Mutations in a minibinder against a Bdellovibrionota chemotaxis sensor

The starting design was a helical, 72-residue minibinder that lay with its first helix across loops and a helical segment of a methyl-accepting chemotaxis sensor protein from Bdellovibrionota. All structures and binding outcomes here were predicted computationally, and none was measured.

Target sequence: MNVKKMLVASVLGLSFINVSAADCTKEQAKESVEKMCGLIASKGKGALAEIGKYRFCGSNYVWIQDKDVKMVLHPIKRRLNGKSLKANKDENGKALFVEFDKMAKSAAAGGWVDYVWAKPGAEKATPKVSYVKVCGGDLGWIAGAGVWK

Starting binder sequence: DEEQEELREMVEDDIREYTLVMQEYKNNPEALRELYRKFRRVLIRRSRRLRPRTKNRLLRQLRRNFLRILAQ

Predicted structure:
């Protein structure tokens, strides 16, 4: 808090003090997952190029993991693509991708998972909540998107 | 080797993330310059175990991305 406020005041002057970037909402994340799941249902694997470029609310993104908890597409952390995510944990020790899989499969409408993750460009993981669901079509892919609290 | 490749991929992800954030400030050159300075310092620290030629190439990539955004 104070470090960001000091940086804004010291570098950008008064016009940027207390800048409230438009807050991203859980509804925006859910709508984004639904939209990307729609692309998957209609285009299958052909949707990946568009999903990889898709952003909402600034730099927020949608990722895709497969039915076996392997990353299909993370548009930001591309080193994860193609890897099993079962062993990955957030800074609090939560097996976040296993929890995404479990939540998405628990109901057709999917659900929400709380965890910690770094915003693009940030070093520190901070609280994030993501909507996850199994997309339609034959692939069994899970789409997820979230917002930082 | 495998450690170098993993480090390189991590730094490439960092550059992609920093570039996304810098793009959000394309209309504020002073904020953009300050962000670039910050991101460069962080990247130097995170890339210290990379071979020098790889490290320097990646730092040049961050600079090129910054200059492209600044020229928009």
């Amino acid at each position: 808090m104070n470090v960001k406020k000091m940086l804004v005041a010291s570098v950008l002057g008064l016009s940027f003090i207390n800048v409230s970037a438009a807050d991203c909402t859980k509804e925006q994340a859910k709508e984004s997952v639904e939209k990307m799941c729609g692309l998957i249902a209609s285009k299958g694997k052909g949707a990946l190029a568009e999903i990889g470029k898709y952003r909402f609310c600034g730099s927020n993104y949608v990722w895709i993991q497969d039915k076996d908890v392997k990353m299909v597409l993370h548009p930001i952390k591309r080193r994860l693509n193609g890897k099993s995510l079962k062993a990955n944990k957030d800074e609090n020790g939560k097996a976040l991708f296993v929890e995404f899989d479990k939540m998405a499969k628990s109901a057709a409408a999917g659900g929400w998972v709380d965890y910690v993750w770094a915003k693009p460009g940030a070093e520190k993981a901070t609280p994030k909540v993501s909507y996850v669901k199994v997309c339609g079509g034959d692939l069994g892919w899970i789409a997820g998107a979230g917002v930082w609290k | 080797d495998e450690e170098q490749e993993e480090l390189r991929e991590m730094v490439e992800d960092d550059i992609r993330e920093y570039t996304l954030v810098m793009q959000e400030y394309k209309n504020n050159p002073e904020a953009l310059r300050e962000l670039y300075r910050k991101f460069r310092r962080v990247l130097i620290r995170r890339s210290r175990r990379l071979r020098p030629r790889t490290k320097n190439r990646l730092l040049r990539q961050l600079r090129r991305n910054f200059l492209r955004i600044l020229a928009q």

On the binder's first helix, E9, D13 and E17 formed salt bridges with target K83, R79 and K77, respectively. On its second, V42 and R45 met target E123, and A31 rested against target L12. Below, residues belong to the binder unless marked as the target's.

Step 1 combined R16Q, E17Q, L20Q and E34L. R16 had hydrogen-bonded to the backbone of target I76, E17 had paired with target K77, L20 had grazed target R55 and I76, and E34 had no lasting contact. The set was predicted to underperform the starting design. No reliable binding pose emerged, and the loss could not be assigned to one mutation.

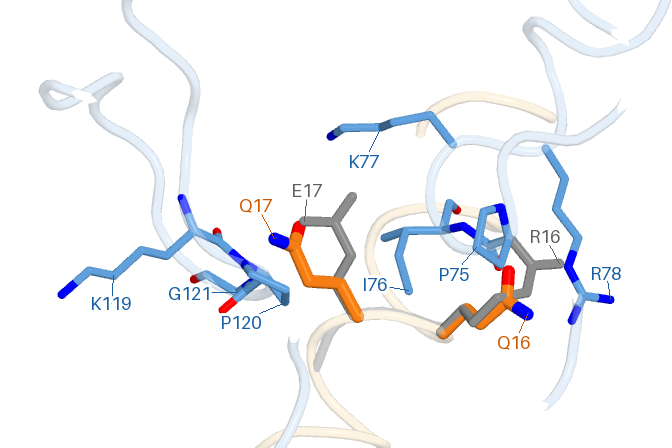
R16Q and E17Q overlaid on the earlier pose near target I76, K77 and R78, with old side chains gray, new ones orange and target residues blue. Each close-up shows one of several predicted models, with close polar atoms joined by dashes; the text counts only contacts that most of the models share.

Step 2 made E17Q, E24D, N28G and F39N. Besides the E17 salt bridge, these involved E24's hydrogen bond to target S59, F39's faint contact with target G121, and a loop residue with no steady partner. Together they weakened predicted binding. The binder's placement was uncertain, and neutralizing E17, shared with step 1, was one possible cause.

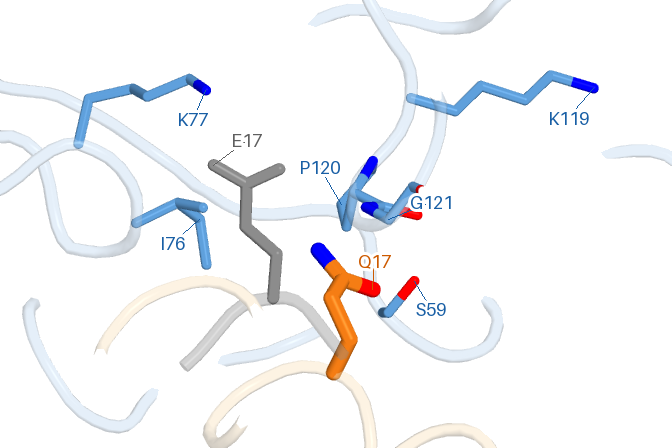
E17Q overlaid on the earlier pose near target I76, K77 and P120.

Step 3 tested E17W alone. The glutamate had lain against target I76, K77 and P120, pairing with the lysine and hydrogen-bonding to the backbone of target G121. The modelled affinity trailed that of the starting design. No dependable pose was found; a bulky, uncharged ring probably suited this site less than a carboxylate did.

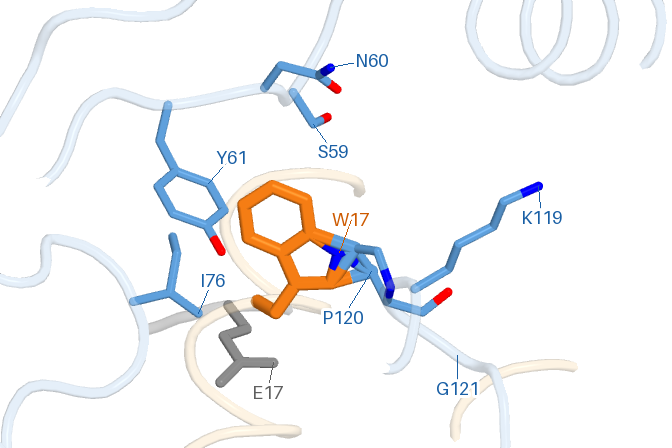
E17W with target Y61, I76 and P120.

Step 4 introduced Y18F, L20F, V21A and A31P. Y18 had rested on target G121 and A31 on target L12, while L20 and V21 made only glancing contacts. The variant was computed to reduce affinity. Its pose was unresolved, although losing the tyrosine hydroxyl or placing proline in the second helix could have contributed.

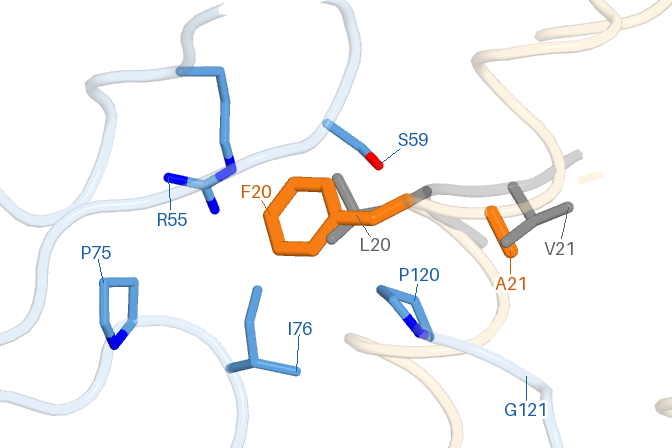
L20F and V21A with target R55, I76 and P120.

Step 5 isolated F39N, replacing a second-helix ring that only brushed target G121. This left predicted binding about as it was. N39 had no stable partner, and D13 lost its salt bridge to target R79. The mutation was not kept, but its tolerance suggested that the other changes lay behind the loss in step 2.

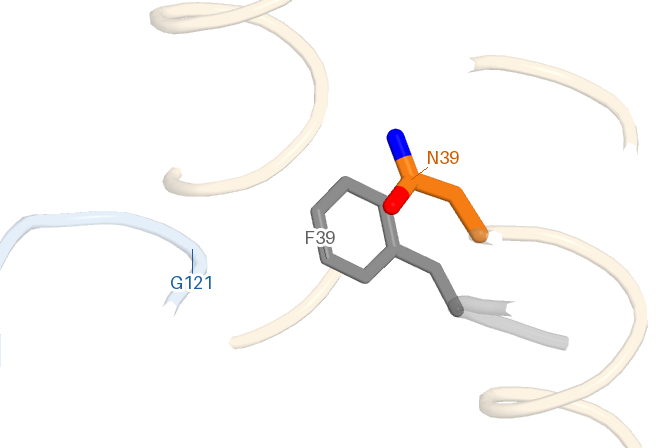
F39N beside target G121.

Step 6 combined D13Y, E24R, E34P and R45M. D13 had paired with target R79 and hydrogen-bonded to the backbone of target R78 and R79. E24 had bonded to target S59 and R45 to target E123, while E34 was free. In the prediction, the set fell short of the starting design. The binder could not be placed reliably, plausibly because two salt-bridging residues were removed and a proline entered a helix.

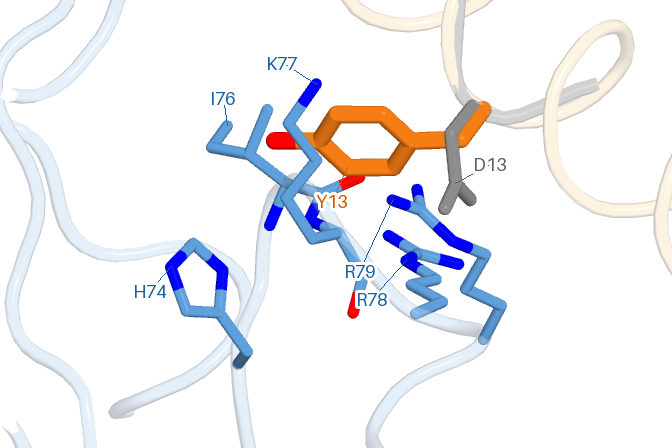
D13Y overlaid on the earlier pose near target K77, R78 and R79.

Step 7 made E17T, again changing the glutamate paired with target K77. The mutation weakened modelled binding and gave no trustworthy pose. Since small threonine and large tryptophan both fared poorly, the position probably depended on glutamate's charge and reach.

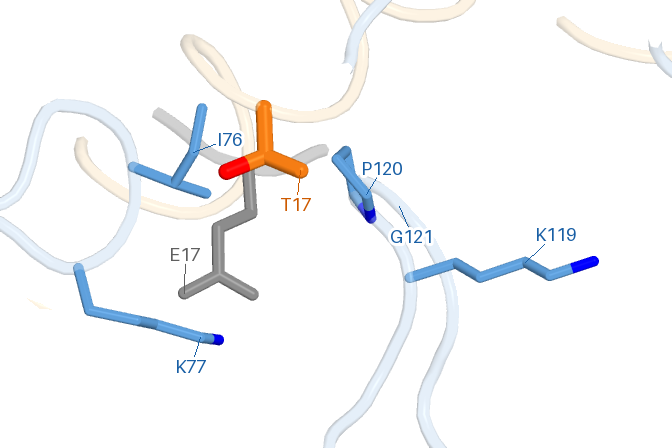
E17T with target I76, K77 and G121.

Step 8 made E34R, reversing a second-helix charge that had no persistent contact with the target. The predicted affinity exceeded that of the starting design, and this variant became the working design. R34 also lacked a steady partner, so direct contacts did not explain the gain.

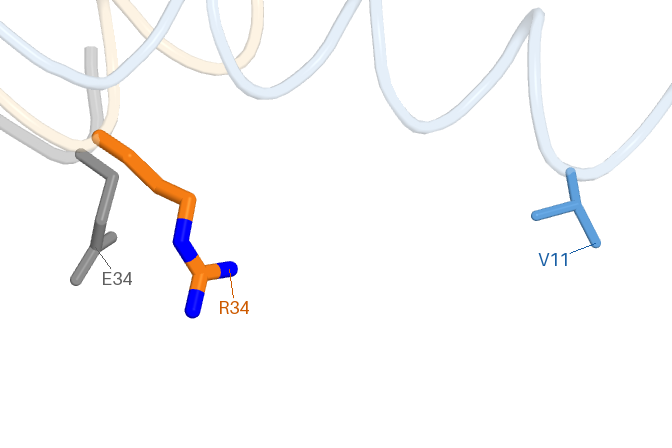
E34R with target V11.

Step 9 added K38R one helical turn away, where the lysine had likewise made no lasting contact. The change was computed to enhance affinity and was carried forward with E34R. R38 stayed unengaged, but the binder shifted: Y18 settled against target P120 and E24 against target G58 and S59, while E17 lost its hydrogen bond to target G121. The added packing may have helped, though how the arginine produced it was unclear.

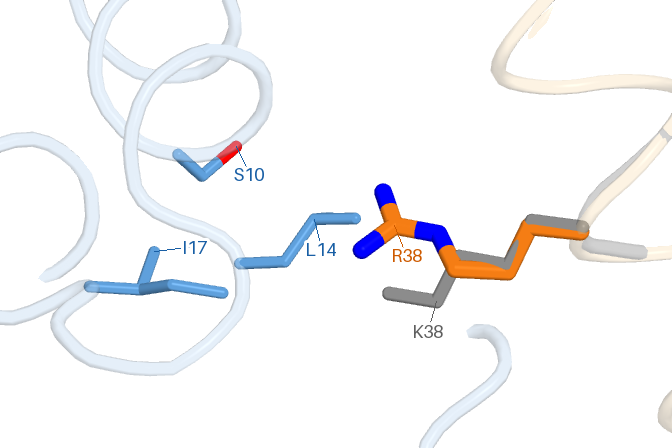
K38R with target S10, L14 and I17, the earlier binder overlaid on the new pose.

Step 10 introduced E9D, Y18W, L20W and R34A. E9 had leaned on target R79 and Y18 on target P120 and G121; L20 had skimmed target R55, S59 and I76, and R34 had no partner. Their predicted effect was to weaken binding greatly. W20 packed against target R55, P75 and I76, but D9 and W18 kept only marginal contacts. As the binder moved, it regained contacts at E17 and V42 but lost those of R16 with target I76 and F39 with target P120. The new packing apparently could not offset the other changes, which included removing R34.

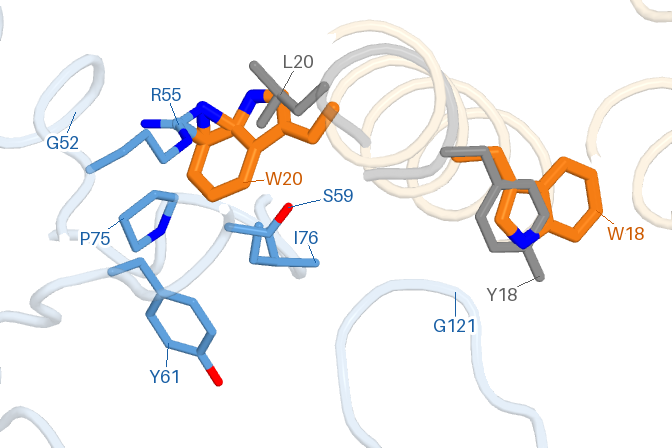
L20W and Y18W with target R55, P75, I76 and G121.

Step 11 combined D14G, R16N, Y25L and R34K. In the working design, D14 had formed a salt bridge with target K77, and R16 had touched target I76 and R78; the other two had no regular contacts. The set was predicted to underperform the working design by a wide margin. No pose was convincing. Removing an acid facing the lysine and loosening the helix with glycine were plausible causes, but neither was isolated.

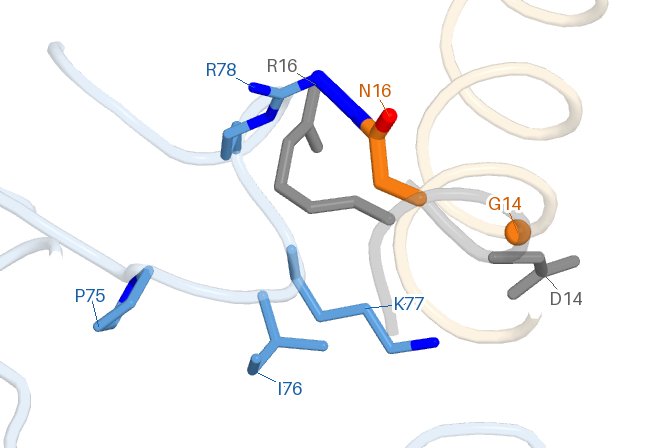
R16N and D14G with target I76, K77 and R78.

Step 12 made E9D, D13E, R34F and R45V. Both acids had contacted target R79, with D13 also bonding to the backbone there; R45 had paired with target E123, and R34 was free. The mutations sharply weakened computed binding and left the pose uncertain. Both acids kept their charge, so their length may have mattered, but the loss of either arginine could equally have been responsible.

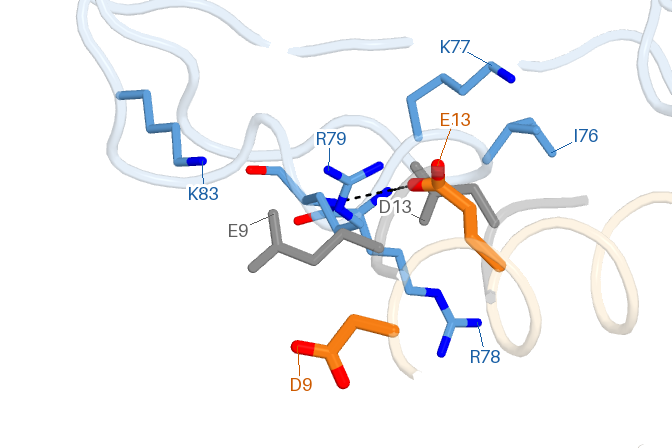
D13E and E9D with target R78, R79 and K83.

Step 13 tested E9A, trimming a side chain that had lain against target R79. The expected affinity fell below that of the working design. A9 scarcely reached the arginine, and the binder shifted. E17 regained its bond to target G121, but Y18 and V21 lost their packing with target P120, as did E24 with target G58. The longer glutamate therefore seemed to help seat the whole helix.

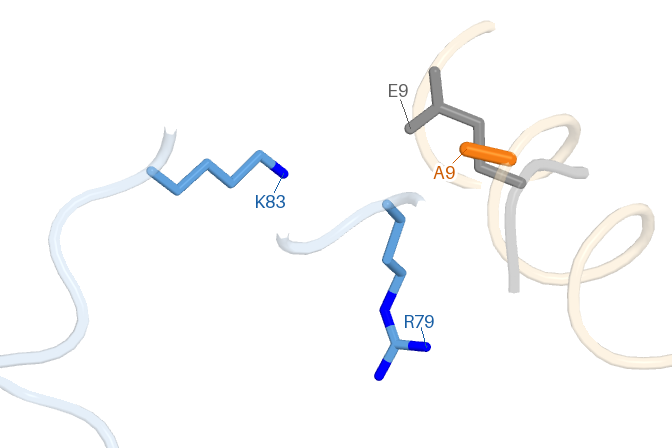
E9A with target R79 and K83.

Step 14 introduced E17Q, Y18H, E24Q and N27A. E17 had paired with target K77, Y18 had covered target P120 and G121, and E24 had engaged target G58 and S59; loop residue N27 had no steady contact. The variant was predicted to reduce affinity substantially. Its contacts could not be established, but the result matched every other replacement of E17 in direction, again implicating that residue.

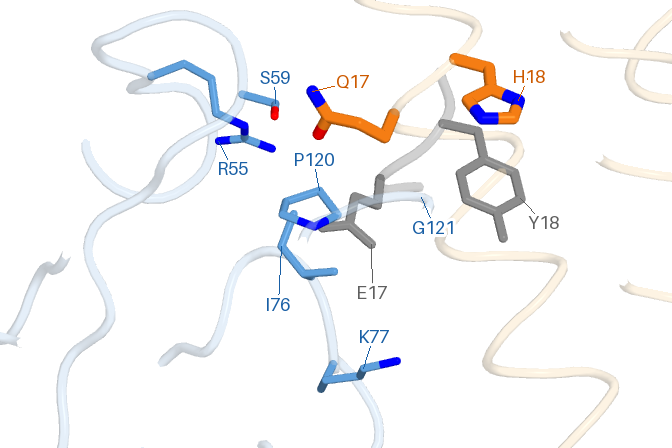
E17Q and Y18H with target K77, P120 and G121.

Step 15 made M10Q, where the methionine had rested against target R79. This left modelled binding essentially unchanged, and it was not retained. Q10 packed against the same arginine despite a shift in pose, suggesting that the contact did not require a hydrophobic residue.

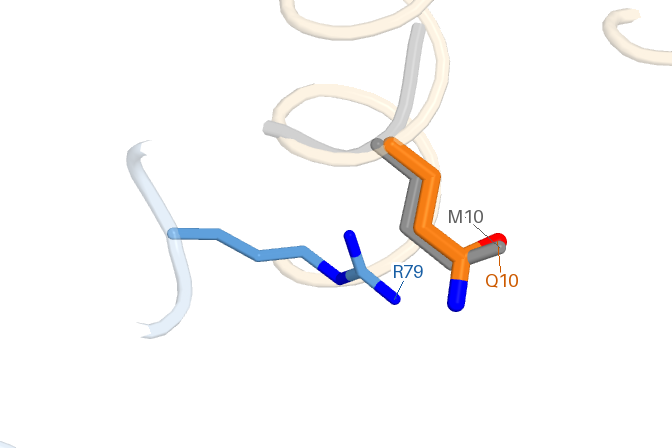
M10Q beside target R79.

Step 16 combined M10D, L20E, E24Q and F39Y. M10 had contacted target R79, L20 had grazed target R55, S59 and I76, E24 had hydrogen-bonded to target S59, and F39 had lain on target P120 and G121. The set was predicted to outperform the working design and was adopted. D10 formed a salt bridge with target R79, and E20 another with target R55. Q24 hydrogen-bonded to the backbone of target G58, and Y39 rested on target G121. Packing increased at target R78 and E123, although D13 lost its salt bridge and R16 its backbone hydrogen bond. Placing acids opposite two target arginines was a likely reason for the gain, but none of the four mutations was tested alone.

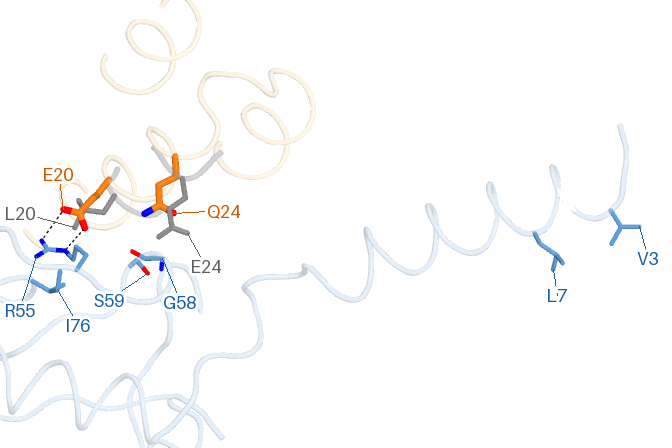
E24Q and L20E with target R55, G58 and S59.

The best design overall carried M10D, L20E, E24Q, E34R, K38R and F39Y. Its predicted binding was far better than that of the starting design, and its interface was modelled with confidence.

Final binder sequence: DEEQEELREDVEDDIREYTEVMQQYKNNPEALRRLYRRYRRVLIRRSRRLRPRTKNRLLRQLRRNFLRILAQ

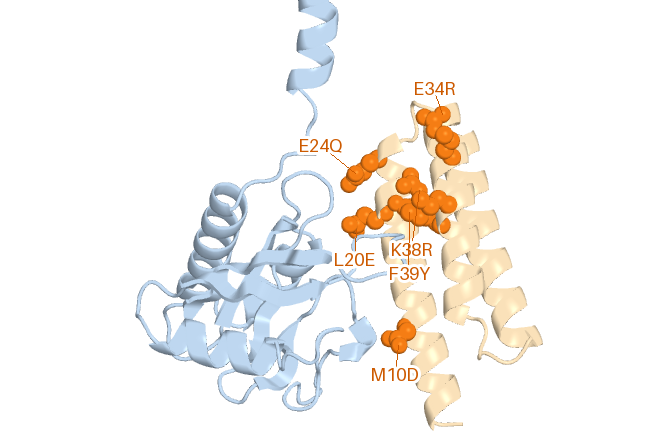
The final complex, with the target pale blue, the binder pale orange and side chains that differ from the start as orange spheres.

For this target, the predictions favored an acidic first helix facing the basic surface: E9 and D10 at target R79, D13 at the backbone of target R78 and R79, D14 at target K77, and E20 at target R55. Single mutations supported glutamate at positions 9 and 17 most directly, although in the final model E17 packed against target I76 and P120 without its earlier salt bridge. The target's P120–G121 loop was covered by aromatic or aliphatic side chains at binder positions 18, 21, 39 and 42, while polar Q24 bonded to target G58 and basic R45 paired with target E123. Arginines at 34 and 38 were also favored, for reasons the contacts did not reveal. The predictions argued against replacing E17 or truncating E9 and, less certainly because the mutations came in groups, against altering D13, D14, R16, Y18 or R45, or putting proline or glycine into the helices.